Client: A lone tyrosine sits on a strand in the site I want to bind, on a DUF218 domain-containing protein from Anaerostipes.

The target is: MKTGFISDVNQIAGFLAERNIETLSRETLKAVSGQEQADAVLVFGNDLPYTAEFASEVFKKGIAKKMIFCGGIGHSTGRLRKAVGESPAYPWDTQELEDLTEAEIYARIACQIYKTDPADIYLDKESTNSGENAENALKIIKEHGIGKQILILIQDPLLQKRASASLKRYETESRIISYAPFIPRLKEDGAWQTEIKNLWSRERMLQLILGEISRLRDDENGYGPRGKDFIVHVDVPEPVIGAYERLKKEYPEIESGAR

My starting nanobody, numbered sequentially along its chain, is: EVQLVESGGRLVRTGGSLRLSCAASGYTIRTYAMGWFRQAPGKEREVVAAIYPSLGVTWYADSVKGRFTISRDNAKNTVYLQMNSLKPEDTAVYYCARGGKGRYHGGPDFPADYWGQGTQVTVSS

Folding the sequences together gives this model.
């Protein structure tokens, strides 16, 4: 595996996998906010079943009062269904998942594997993009009288930064804790440092990181205020831009990933 | 046309058991949330049990936990409520309901979009 490739992927992934609090715990929340529980943990739709597992662990530890899973049928739904249905870690086959939205698959993980009380779970089964995830999560919060002083946002690590920027576009009064469930890092042999299963294919990972940088750059082609104005401004560091340009040149056939 | 038809309600003695059935037509129940509600005289209708096939779980109100069991038979397109250890306060008209699409929340604000006509359960002392 080329050392330059690994370094460039790790540079971008480390930037994308946002954590704006060092440790996610009741103690850390109390230190930064004065409260030991967030009002809700939000999970936006993505390829990875692990995001729902991590959010369920957060909830089981009493770190949030409610769980909100967002995601209808979209670009990542087939990948999520395959990751869950073909894995021996889950008791469901692909037929059982065929008609389920992303939010429903996440809630099934929470309820059946983590034994979460369904009364504590709210679903948005309709959204197909990050802006809709954010809008529909906020509608659920308003409609059900859920507090919004502190919200925890969990997404695919490679989508975490833009998910946070999308939510901040619609919600300016809440403290938003952006907390990627893990920090993706390639070892020198090209394998992931983490032992987490059911991650991205190599091609999908490249689609995501290249697409995310192009969307986050605040220029006329991006999603920031100087472009489409879908997200708040994000500063993309020069080393990350450099890594992006090198990878884009090396893999010109890779189309940016949707989500 | 969606229809839900309850049956099985009758008079039973305290401590007795009863099984209600809800035959669905016009759709298949496989992936829809289904609930049983009850309404006692002079009281508001309340959800007592729900089954969430998409989530693979059931939910019960505290007043019936351990005594009532919701189940389904997809081949018969029917939802059941098994009621054991019946008490006089279980006397009510019992309604079957289908959960709506869109956003949902478990428990007492189950968002029903279709209802059956109801079946009377009377528990005598």
């Amino acid at each position: 595996m080329k050392t330059g490739f690994i370094s460039d992927v790790n540079q971008i992934a480390g930037f994308l996998a946002e954590r704006n609090i060092e440790t996610l715990s009741r103690e850390t929340l109390k230190a930064v906010s004065g409260q030991e529980q967030a009002d809700a943990v939000l999970v936006f739709g993505n390829d990875l079943p692990y995001t729902a597992e991590f959010a369920s662990e957060v909830f089981k530890k009493g770190i949030a009062k409610k769980m909100i899973f967002c995601g209808g049928i979209g670009h990542s739904t087939g990948r999520l269904r395959k990751a869950v249905g073909e894995s021996p870690a889950y008791p469901w086959d692909t037929q059982e998942l065929e008609d389920l939205t992303e939010a429903e698959i996440y809630a099934r993980i929470a309820c059946q594997i983590y034994k979460t009380d369904p009364a504590d779970i709210y679903l948005d089964k309709e959204s197909t993009n990050s802006g809709e995830n954010a809008e529909n999560a906020l509608k659920i919060i308003k409609e059900h009288g859920i507090g919004k002083q502190i919200l925890i946002l969990i997404q695919d690590p490679l989508l975490q930064k833009r998910a946070s920027a999308s939510l901040k576009r619609y919600e300016t009064e809440s403290r938003i804790i952006s907390y990627a469930p893990f920090i993706p890092r390639l070892k020198e042999d090209g394998a992931w440092q983490t032992e987490i299963k059911n991650l991205w294919s190599r091609e999908r990972m490249l689609q995501l990181i290249l697409g995310e940088i192009s969307r986050l750059r605040d220029d006329e082609n991006g999603y920031g205020p100087r472009g489409k104005d879908f997200i708040v401004h994000v500063d993309v560091p020069e080393p990350v831009i450099g890594a992006y340009e090198r990878l884009k040149k090396e893999y010109p056939e890779i189309e940016s990933g949707a989500r | 046309e969606v229809q839900l038809v309850e049956s099985g309600g009758r008079l039973v003695r305290t401590g007795g058991s009863l099984r209600l059935s809800c035959a669905a037509s016009g759709y298949t129940i496989r992936t829809y949330a289904m609930g049983w509600f009850r309404q006692a005289p002079g009281k508001e209708r309340e959800v007592v049990a729900a089954i969430y096939p998409s989530l693979g779980v059931t939910w019960y109100a505290d007043s019936v936990k351990g005594r009532f069991t919701i189940s389904r038979d997809n081949a018969k397109n029917t939802v059941y409520l098994q009621m054991n250890s019946l008490k006089p306060e279980d006397t009510a008209v019992y309604y079957c309901a289908r959960g709506g699409k869109g956003r949902y929340h478990g428990g007492p604000d189950f968002p029903a979009d279709y209802w059956g006509q109801g079946t009377q359960v009377t528990v005598s002392s």

Consultant: Every structure and binding verdict here comes from computation rather than experiment. Each candidate is compared with the parent sequence, the best design so far.

Client: I need a binder at least as good as the parent sequence. Does V57R/D109L clear that bar?

Consultant: No, it is predicted to fall far short. In CDR2, V57 rests against target C111 and P118, while CDR3's D109 only grazes target H144. Arginine may suit that nonpolar patch poorly, but there is no reliable pose, and either mutation could be responsible.

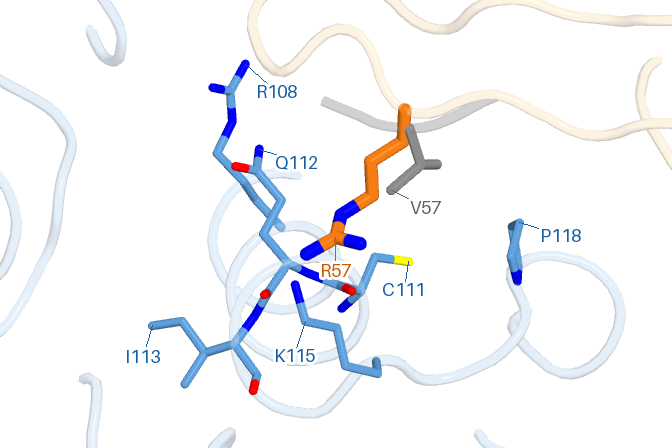
V57R is overlaid on the parent pose near target C111 and P118, with the old side chain gray, the new orange and target residues blue. The close-ups each come from a single predicted structure, whose polar contacts are dashed; the description keeps to bonds found in a majority of the models.

Client: Is binding impaired by H105Y?

Consultant: Yes, severely, in the prediction. CDR3's H105 touches target A119 and Y122, hydrogen-bonding to Y122 and the A119 backbone. Tyrosine may be too long to keep that arrangement, though the candidate cannot be placed with confidence.

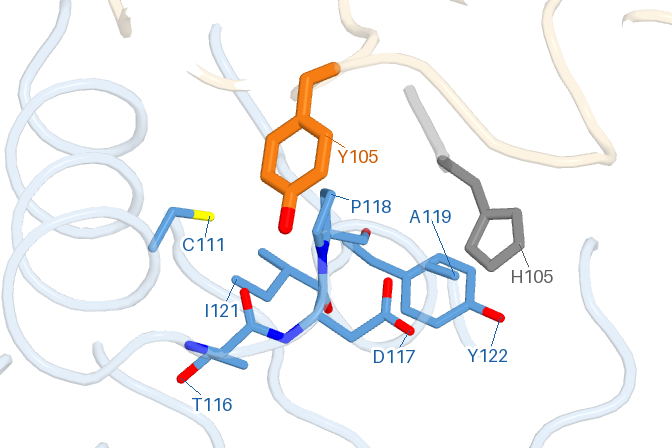
H105Y is overlaid on the parent pose near target A119 and Y122.

Client: Would L55Q/G56A hurt the binder's grip?

Consultant: Yes, predicted binding weakens greatly. In CDR2, L55 lies against target A107 and bonds through its backbone to Q112; G56 brushes target R108 and Q112. Polar glutamine may spoil a hydrophobic contact, but the pose is uncertain and neither mutation is isolated.

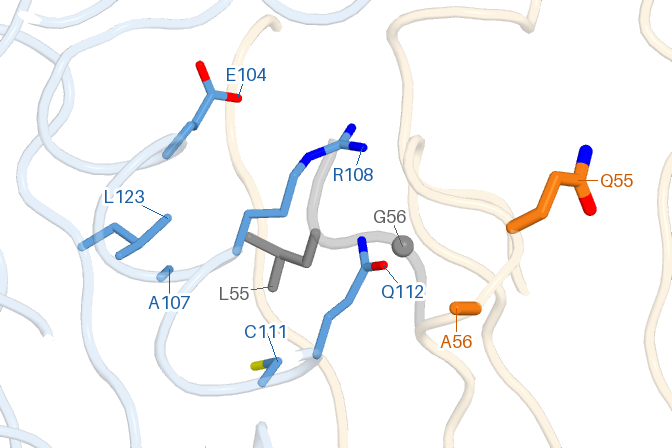
L55Q/G56A is overlaid on the parent pose near target A107, R108 and Q112.

Client: Does H105A measure up to the parent sequence?

Consultant: No, it is modelled as far worse, with no dependable pose. Alanine removes the ring that hydrogen-bonds to target A119 and Y122, so excess bulk is apparently not the only hazard here.

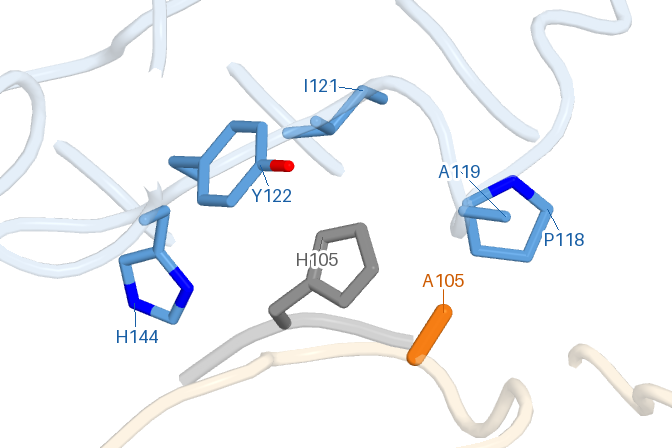
H105A is overlaid on the parent pose near target A119, Y122 and H144.

Client: Is binding impaired by G106N?

Consultant: Yes, the predicted loss is large. CDR3's G106 skims target P118, A119 and I121. The loop may need glycine's small size or backbone freedom, although no trustworthy pose confirms this.

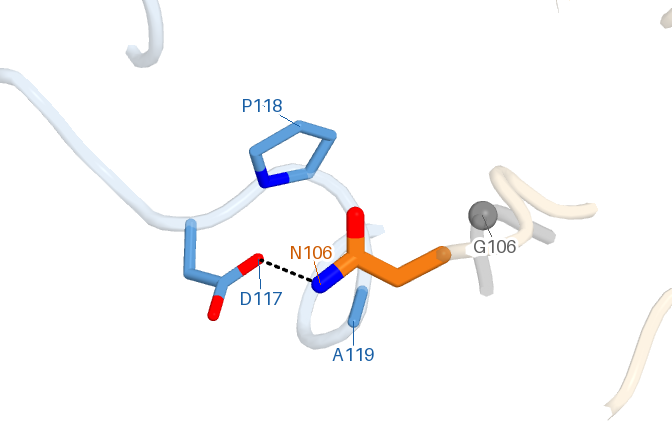
G106N is shown with target D117, P118 and A119.

Client: Would S54V loosen the grip?

Consultant: Yes, binding is expected to be much weaker. CDR2's S54 hydrogen-bonds to target E104 and, through its backbone, R108. Branched, nonpolar valine offers the glutamate no side-chain bond, a plausible cause, though its pose is unresolved.

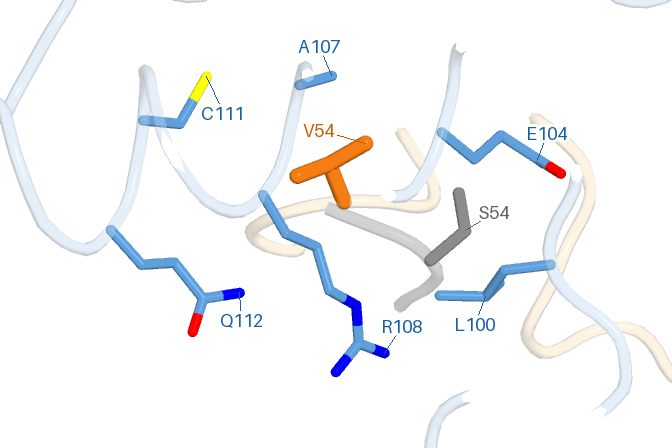
S54V is shown with target E104 and R108.

Client: Is K101D/H105Y at least as good as the parent sequence?

Consultant: No, it is predicted to be far worse and has no convincing pose. CDR3's K101 has no steady target contact to lose, and H105Y is damaging alone, so this says little about K101D.

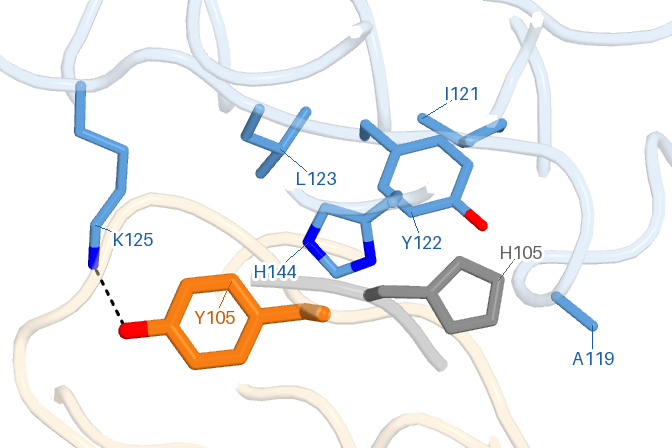
H105Y is shown with target A119, Y122 and H144.

Client: Does R103T/H105Y impair binding?

Consultant: Yes, heavily, by prediction. CDR3's R103 touches target I140 and forms a salt bridge with E143, which threonine cannot make. With H105Y present and the pose uncertain, however, R103T cannot be judged.

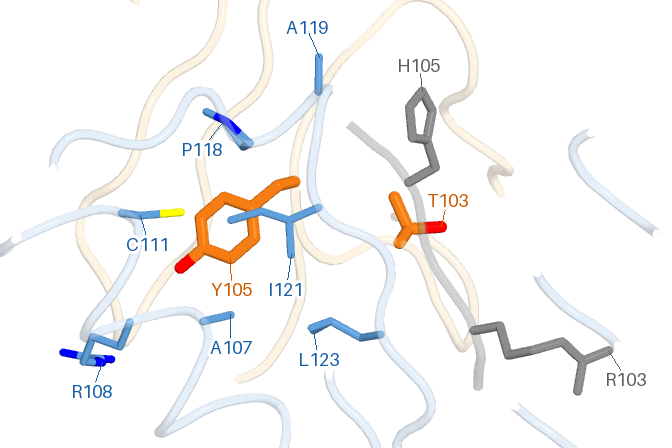
R103T/H105Y is overlaid on the parent pose near target P118, A119 and L123.

Client: Would H105N hurt the grip?

Consultant: Yes, predicted binding weakens, though less drastically than with tyrosine or alanine. Asparagine might mimic some of histidine's hydrogen bonding to target A119 or Y122, but no reliable pose shows it.

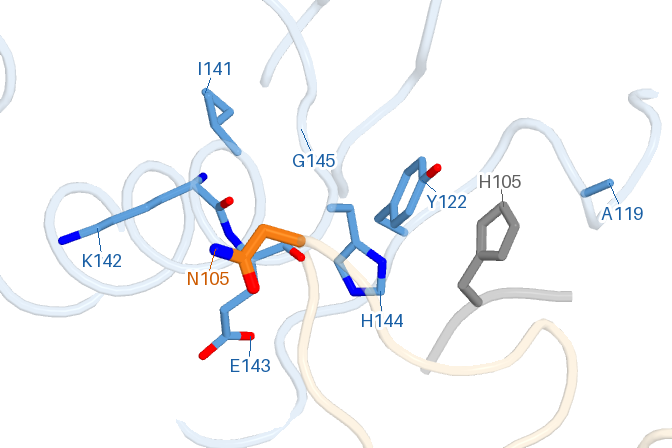
H105N is overlaid on the parent pose near target A119, Y122 and H144.

Client: Does G56L/R103T clear the bar?

Consultant: Yes, it is predicted to surpass it by far, and becomes the parent sequence. Where glycine hardly reaches, L56 nestles against target W92, R108 and Q112, with a backbone hydrogen bond to Q112. T103 keeps the contact with target I140 but gives up the E143 salt bridge. Leucine's added packing probably drives the gain, though no candidate isolates it.

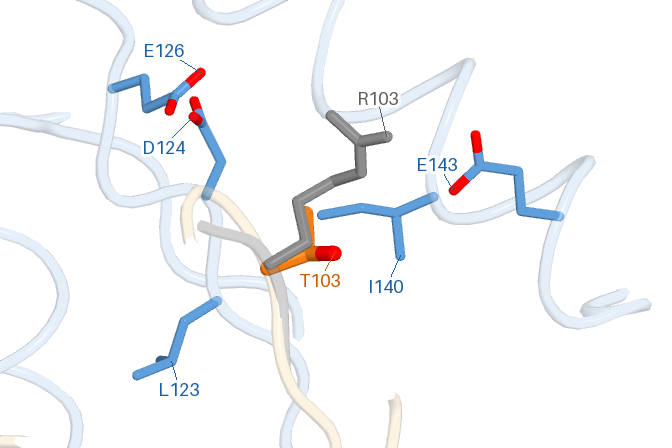
R103T is shown with target I140 and E143.

Client: Is binding impaired by G107D?

Consultant: Yes, the computed drop is steep. CDR3's G107 lightly touches target A119. Aspartate may crowd the loop or bury a charge; without a credible pose, the cause stays open.

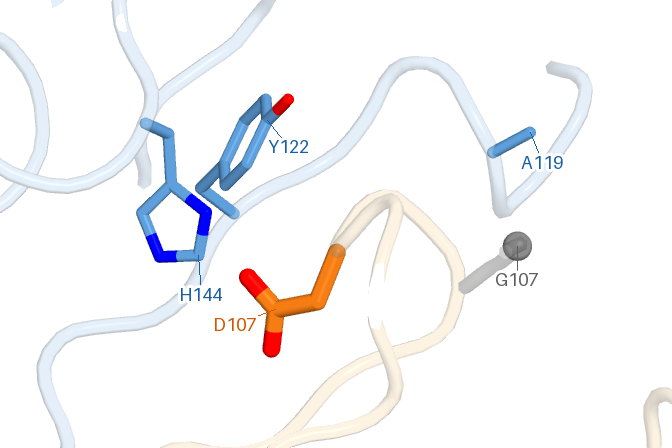
G107D is overlaid on the parent pose near target A119, Y122 and H144.

Client: Would S54K hurt the grip?

Consultant: No, predicted binding holds about steady, and the parent sequence stays. Lysine replaces serine's hydrogen bond to target E104 with a salt bridge, touches D99 and L100, and bonds to the D99 backbone. Losses elsewhere, including binder P53's bond to target R108, may offset that. Taken with valine, this suggests position 54 needs a polar partner for the glutamate.

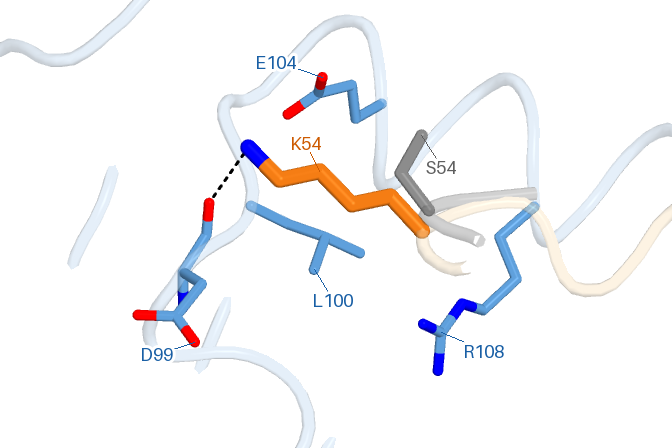
S54K is shown with target D99, L100 and E104.

Client: Does P111R at least match the parent sequence?

Consultant: Yes, it is predicted to bind better and is carried forward. This CDR3 proline has no steady contact, whereas arginine lies against target H144 and hydrogen-bonds to the E143 backbone, probably helped by its reach. Binder H105 switches a hydrogen bond from target A119 to H144. Binder Y52 and K101 gain contacts with target P118 and K125, while binder P53 and T103 lose theirs with R108 and I140.

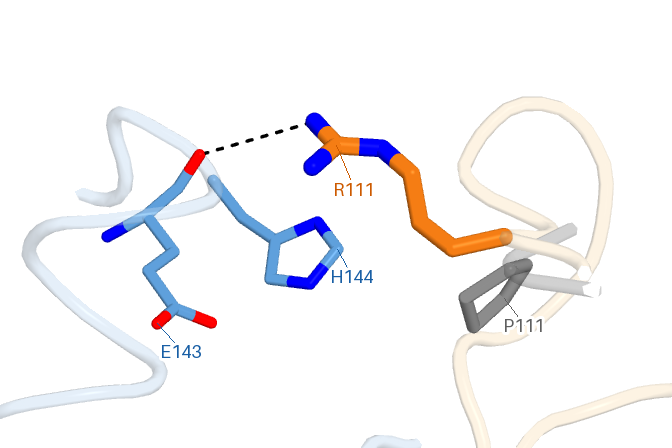
P111R is shown with target E143 and H144.

Client: Is binding impaired by L56A/G102P?

Consultant: Yes, greatly, in the model. A56 keeps the backbone bond to target Q112 but loses leucine's packing against W92, R108 and Q112. In CDR3, proline touches target E126 but loses glycine's backbone bond to K125, perhaps because it is rigid and lacks an amide hydrogen. Either loss could matter.

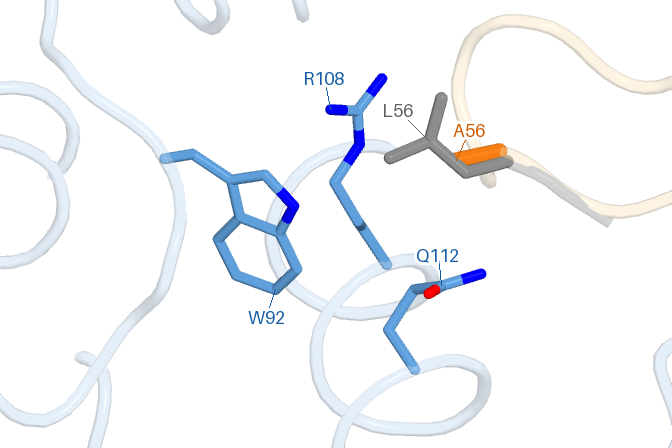
L56A is shown with target W92, R108 and Q112.

Client: Would V57W/H105M weaken the hold?

Consultant: Yes, a large loss is predicted. W57 keeps target P118 but loses C111, perhaps through bulk. M105 gives up histidine's bond and packing with target H144 and finds no steady partner. Binder Y104 also loses its backbone pairing with target L123. The two mutations' effects cannot be separated.

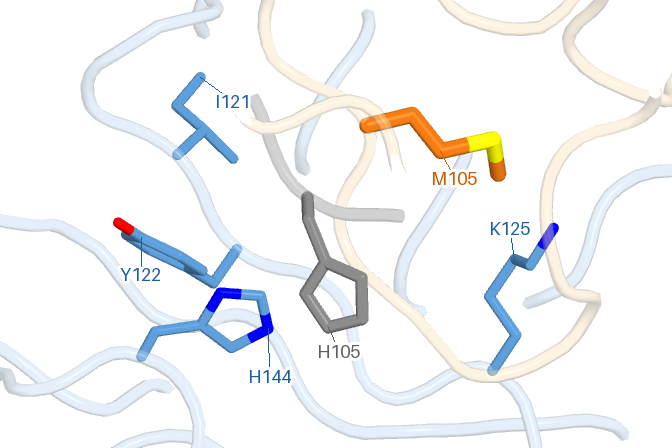
H105M is shown with target Y122 and H144.

Client: Does L56N/G102Y clear the bar?

Consultant: No, its predicted binding falls far short. N56 holds target Q112 but loses W92 and R108. Y102 keeps the backbone bond to target K125 and adds contact with E126, while binder H105 shifts from target H144 back to A119. Losing leucine's packing is a likely cause, but tyrosine may contribute.

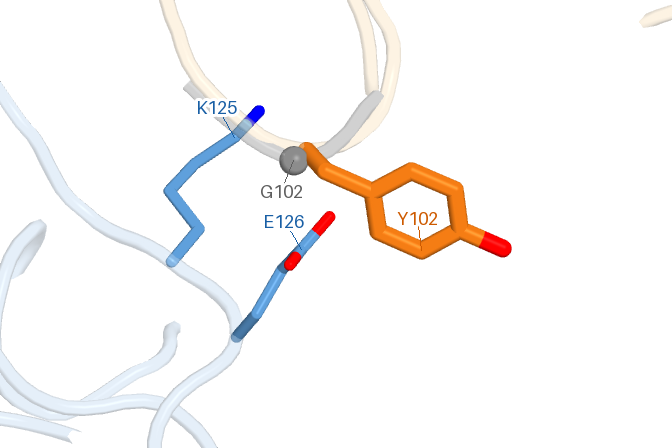
G102Y is shown with target K125 and E126.

Client: Which design is best overall?

Consultant: G56L/R103T/P111R, predicted to bind far better than the start, with a confidently modelled interface: EVQLVESGGRLVRTGGSLRLSCAASGYTIRTYAMGWFRQAPGKEREVVAAIYPSLLVTWYADSVKGRFTISRDNAKNTVYLQMNSLKPEDTAVYYCARGGKGTYHGGPDFRADYWGQGTQVTVSS

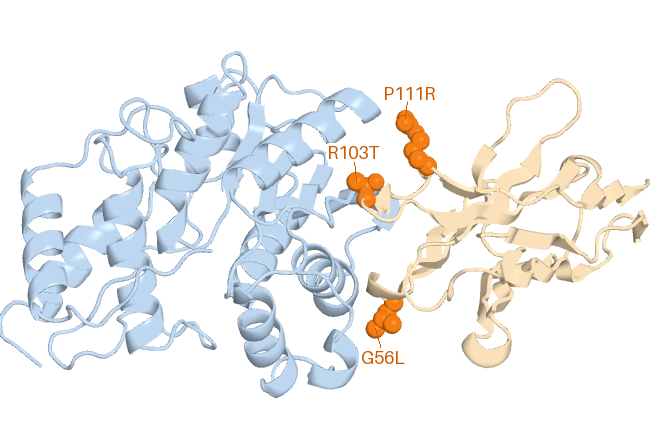
The final complex shows the target in pale blue and the binder in pale orange, with G56L/R103T/P111R as orange spheres.

Client: What does this target want from a binder?

Consultant: In CDR2, the predictions favor aliphatic side chains: L55 against target A107 and C111, L56 against W92, R108 and Q112, and V57 against C111 and P118. Binder position 54 suits a hydrogen-bond donor for target E104, either serine or lysine.

In CDR3, they favor backbone pairing along the target strand and adjoining loop, with binder G102, Y104 and G106 meeting target K125, L123 and I121. Binder D109 hydrogen-bonds to the site's tyrosine, Y122, while histidine at 105 and arginine at 111 engage target H144. A salt bridge from binder position 103 appears dispensable, at least alongside L56.

They argue against replacing binder H105, putting valine at 54, or giving the glycines at 106 and 107 side chains such as asparagine or aspartate. Less certainly, since those mutations come in pairs, they disfavor polar residues at 55 and 56, small ones at 56, bulky ones at 57, and proline or tyrosine at 102.